A methionine on one helix of the target, a bacterial HTH arsR-type domain-containing protein, marked the end of a site that ran from a cluster of acidic side chains across a patch of leucines. An 82-residue minibinder met this site with three helices and a long loop. All structures and binding changes described here were predicted by computation, and none was observed in an experiment.

Target sequence: MKNINDIMLNPVRMRIIQTIAVRETLTATEICEKISDIPRTTLYRHIKILLDNDILSVISEQKIRGSLERTLAINTGEIVKHNTLENAAQNAFAFLMKKYAILQNYFNDENADPAKDRVFMNSTILMTTDDEFDEFLSELSGLLMKYSFEASKGRKARDISIISTAEEK

Starting binder sequence: MEKTIEELKEEMRSLRRQMRQVAKESGDEDVVPSLLYLAMFKSGSGFGFYGFFPSKPVDNPKLEELWKEYVKVFKEYLKKLQ

The first design, F47Q+Y50H, altered the binder's loop, where Phe47 lay against the target's Leu140 and Leu144, and Tyr50 against its Asn83. Predicted binding was about unchanged, and the starting design was retained. Gln47 now met the target's Ile17 and Gln18, while His50 hydrogen-bonded to its Asn5, so new contacts may have offset those given up.

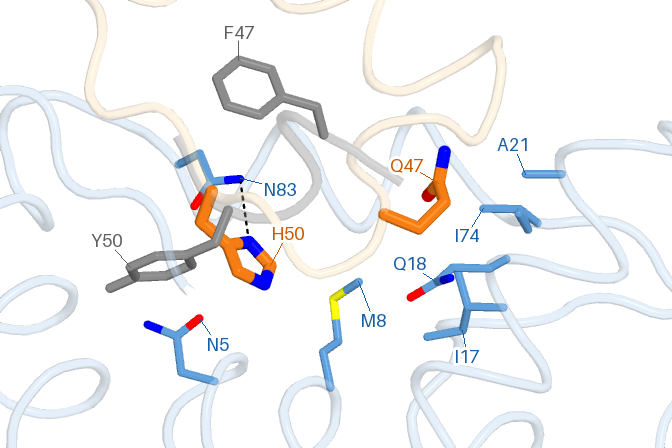
F47Q+Y50H, with the old binder laid onto the new pose, old side chains in gray, new ones in orange, and target residues including Asn5, Ile17, Gln18 and Asn83 in blue. Only one of the repeated predictions is pictured each time, with dashes for its possible hydrogen bonds; a bond that most other predictions lack is treated as absent in the text.

In L36K+L81D, charges replaced two helical leucines that had touched the target's Asp134 and Gly142, respectively. This was a poorer predicted binder. Lys36 formed a salt bridge with Asp134, but Asp81 only grazed the target's Gly142 and Leu143. The ion pair perhaps failed to repay the loss of nonpolar packing, although either replacement could have been responsible.

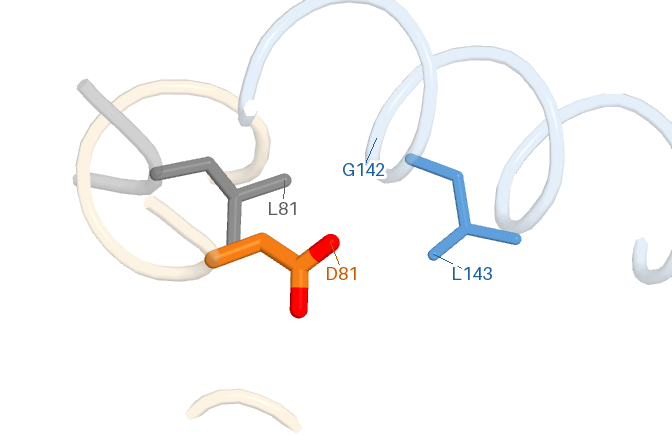
L81D beside the target's Gly142 and Leu143.

R16M+F52L changed an arginine that formed salt bridges with the target's Asp131 and Glu135, and a loop phenylalanine resting on its Ala88. The pair made a poorer predicted binder. The complex could not be modelled with confidence, so lost charge pairing was only a plausible explanation.

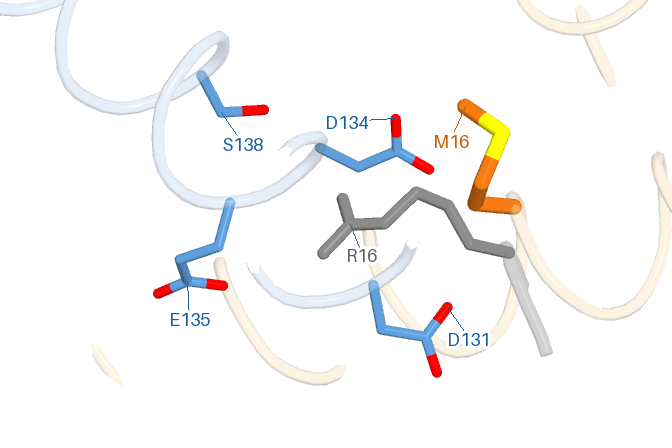
R16M with the target's Asp131, Asp134, Glu135 and Ser138.

S45L+G51H enlarged two loop residues: Ser45, which sat against the target's Ser141, and Gly51, which skimmed its Asn83. The design was neither a better nor a poorer predicted binder. Leu45 additionally reached the target's Met145, while His51 stayed peripheral, and the added contact brought no evident benefit.

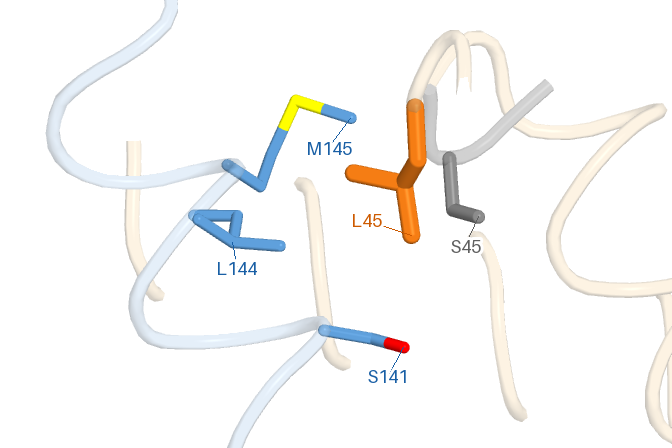
S45L near the target's Ser141, Leu144 and Met145.

F52Y+Y77G added a hydroxyl to the ring on the target's Ala88 and removed a third-helix side chain that lightly brushed its Ser138, Glu139 and Gly142. Predicted binding stayed about level. Tyr52 shifted to the target's Leu85 and Gly77 made no lasting contact, suggesting that the binder's Tyr77 had contributed little.

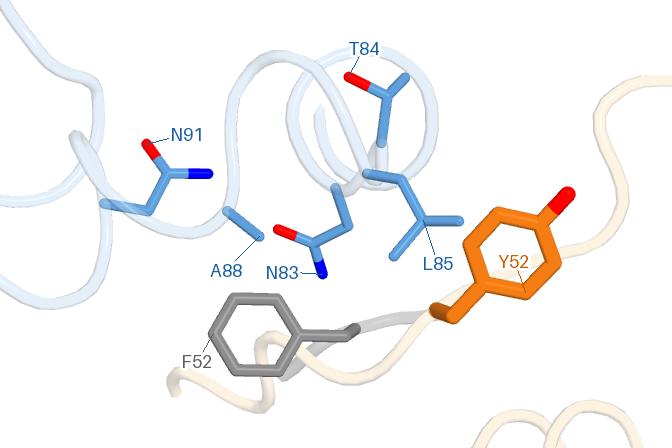
F52Y among the target's Asn83, Leu85, Ala88 and Asn91.

Y50F+L81V, also made from the starting design, removed the hydroxyl from the tyrosine at the target's Asn83 and shortened the leucine at its Gly142. The result was a better predicted binder and became the best design so far. Val81 kept the contact with Gly142, whereas Phe50 settled among the target's Asn5, Met8, Leu9 and Met14. A ring without a hydroxyl probably suited this largely nonpolar patch, though the two replacements were not tested separately.

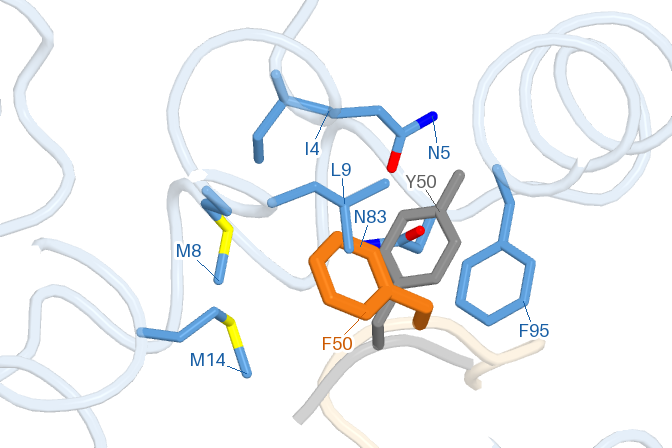
Y50F with the target's Asn5, Met8, Leu9, Met14 and Asn83.

G46P replaced a loop glycine that had no persistent contact with the target. This single replacement gave a better predicted binder and was carried forward. Pro46 nestled against the target's Leu144, Met145 and Phe149, and the binder's Phe49 gained contact with the target's Ala21. Proline likely supplied a compact hydrophobic surface while also restricting the loop's motion.

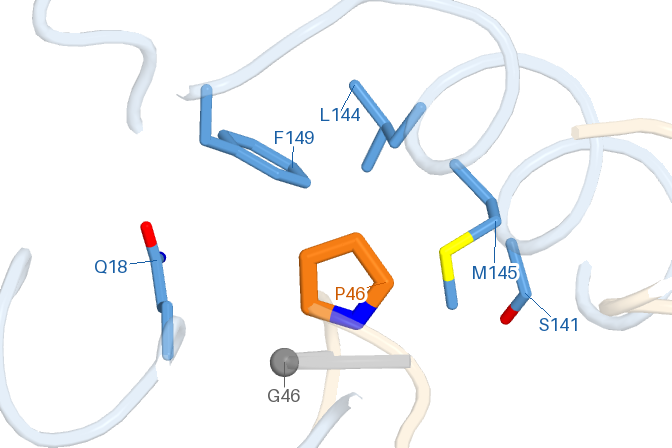
G46P beside the target's Leu144, Met145 and Phe149.

G44W changed another loop glycine, one in faint contact with the target's Ala21, Val22 and Met145. The design was a poorer predicted binder. Trp44 lay on the target's Leu144 and Met145, and the binder's Pro46 lost both of those contacts. The bulky indole appeared to have displaced a residue better suited to that surface.

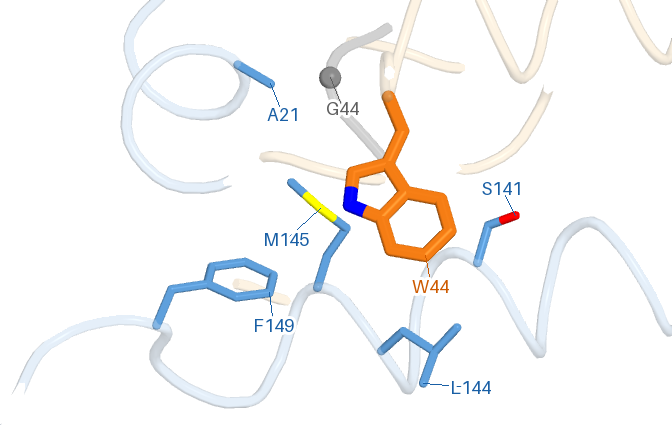
G44W with the target's Ala21, Leu144, Met145 and Phe149.

K42R+L78I made two conservative replacements, at a lysine that scarcely reached the target's Thr76 and a leucine seated on its Ser141 and Met145. A poorer predicted binder resulted. Arg42 and Ile78 kept the same partners, so the contacts did not explain the decline. Isoleucine's lower preference for helices was one possible cause.

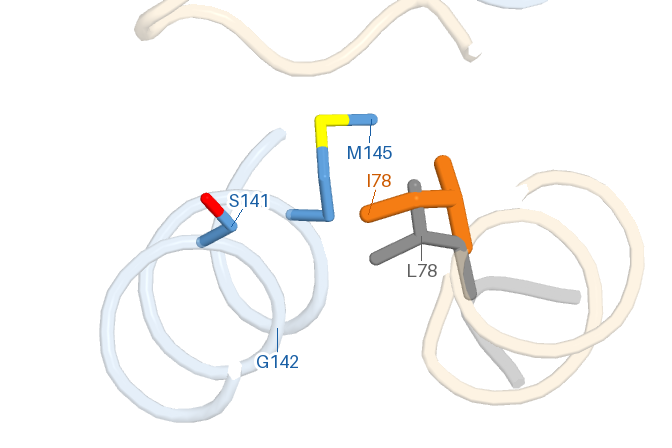
L78I next to the target's Ser141, Gly142 and Met145.

In the binder's second helix, L36K+K42S replaced the leucine against the target's Asp134 and the lysine near its Thr76. This was a far poorer predicted binder than the best design so far. Neither new residue held a steady contact, and the binder's Ser45 lost a hydrogen bond to the target's Ser141, while Pro46 left its Leu144. The disturbance thus seemed to spread into the loop. Both designs containing Lys36 had fared worse, but so had both that replaced Lys42, leaving the cause unresolved.

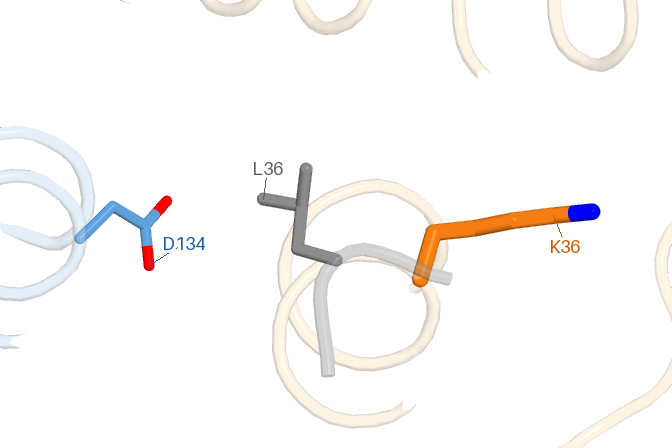
L36K and the target's Asp134.

F50I put a branched aliphatic side chain in place of the ring that then touched the target's Asn5, Met8 and Leu9. It was a comparable predicted binder, and Phe50 was kept. Ile50 retained only the contact with Asn5, which implied that neither an aromatic ring nor full coverage of this patch was essential.

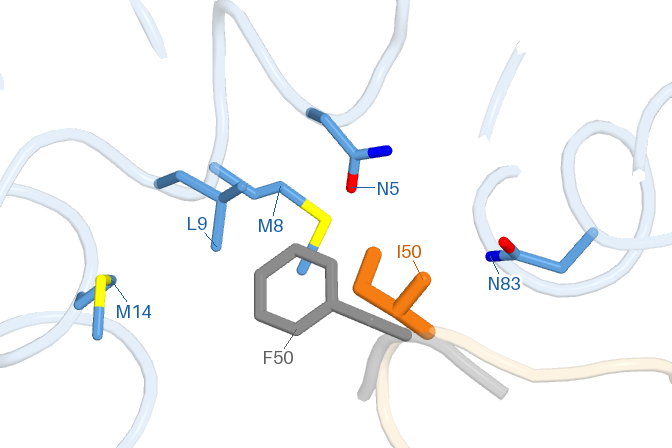
F50I near the target's Asn5, Met8, Leu9 and Met14.

S45N+F53T altered the serine hydrogen-bonded to the target's Ser141 and the loop phenylalanine lying over its Val80 and Asn83. Together they produced a poorer predicted binder. Asn45 preserved the hydrogen bond, and Thr53 made a backbone hydrogen bond with Asn83 but no longer covered Val80. Lost hydrophobic burial may have mattered, there or at the target's Leu144, from which the binder's Pro46 withdrew.

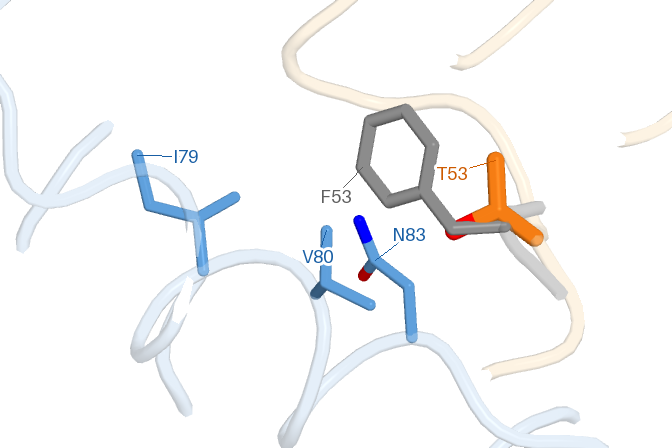
F53T with the target's Ile79, Val80 and Asn83.

G51V+V81L added a side chain to the glycine bordering the target's Asn83 and restored leucine at the position touching its Gly142. Predicted binding hardly moved, and neither replacement was kept. Both positions retained their partners. This tolerance of leucine hinted that the earlier gain from Y50F+L81V owed more to position 50.

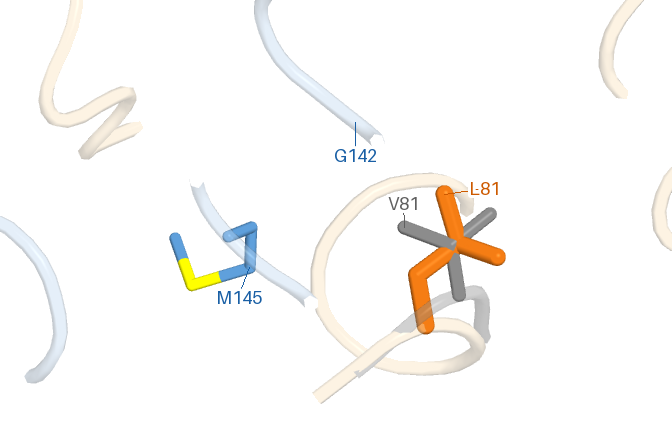
V81L beside the target's Gly142 and Met145.

F53Y+S55T modified the ring on the target's Val80 and Asn83, along with a loop serine that had no regular partner. The design was an equivalent predicted binder and was set aside. Tyr53 only brushed Asn83, and Thr55 just reached Val80. Given the result with threonine at position 53, a large ring there may have mattered more than its exact contacts.

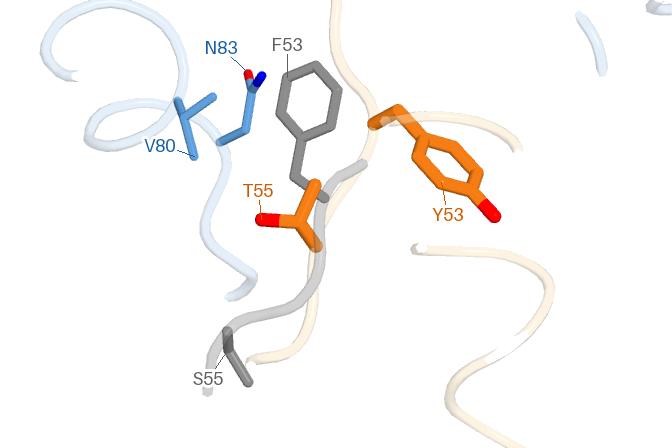
F53Y+S55T, with the old binder laid onto the new pose, near the target's Val80 and Asn83.

F47L+F49I exchanged two loop rings for aliphatic side chains. Phe47 had contacted the target's Leu137, Leu140, Leu144 and Ile162, and Phe49 its Ile17, Ala21 and Ile74. This design was a better predicted binder and was adopted. Leu47 lay against the same leucines and the target's Ser141, while Ile49 met its Gln18 and Ala21. Smaller hydrophobic side chains may have fitted more easily between the target's helices, although the credit could not be divided.

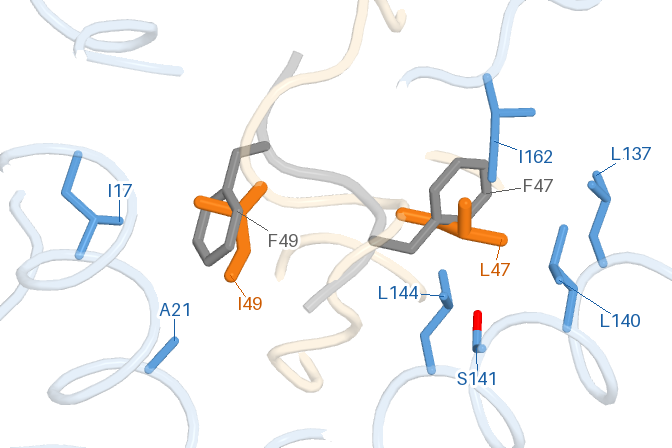
F47L+F49I among the target's Ile17, Ala21, Leu137, Leu140, Ser141 and Leu144.

The best design overall combined G46P+F47L+F49I+Y50F+L81V. It was a far better predicted binder than the starting design, and its interface was modelled with confidence.

Final binder sequence: MEKTIEELKEEMRSLRRQMRQVAKESGDEDVVPSLLYLAMFKSGSPLGIFGFFPSKPVDNPKLEELWKEYVKVFKEYLKKVQ

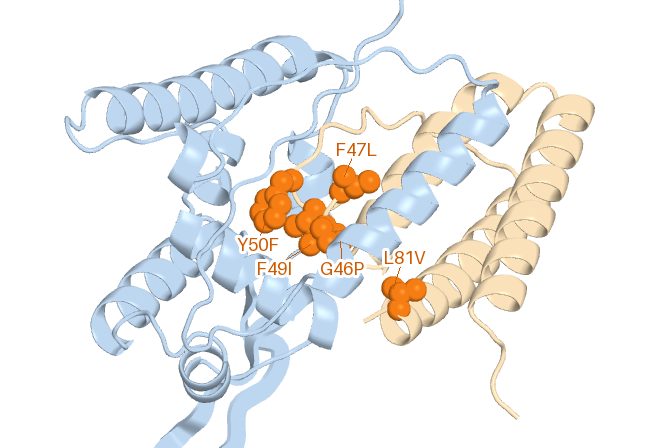
The whole final complex, with the target in pale blue, the binder in pale orange, and side chains that differ from the start as orange spheres.

Against this target, the predictions favored a hydrophobic loop of well-fitted side chains. That meant proline at binder position 46 against the target's Leu144 and Met145, leucine at 47 in its leucine patch, isoleucine at 49 by its Ala21, and phenylalanine or isoleucine at 50 near its N-terminal residues. An aromatic ring at 53 also appeared useful. Around the loop, the binder's Lys9, Arg13, Arg16 and Arg20 paired with the target's acidic Asp131, Asp134, Glu135 and Glu139, while the binder's nonpolar Phe74, Leu78 and Val81 covered the target helix from Ser138 to Met145. Binder positions 51 and 77 seemed tolerant.

The predictions disfavored tryptophan at 44, where it seemed to compete with Pro46. On the weaker evidence of paired replacements, they also argued against charges at 36 and 81, threonine at 53, and the replacement of Arg16, Lys42 or Leu78.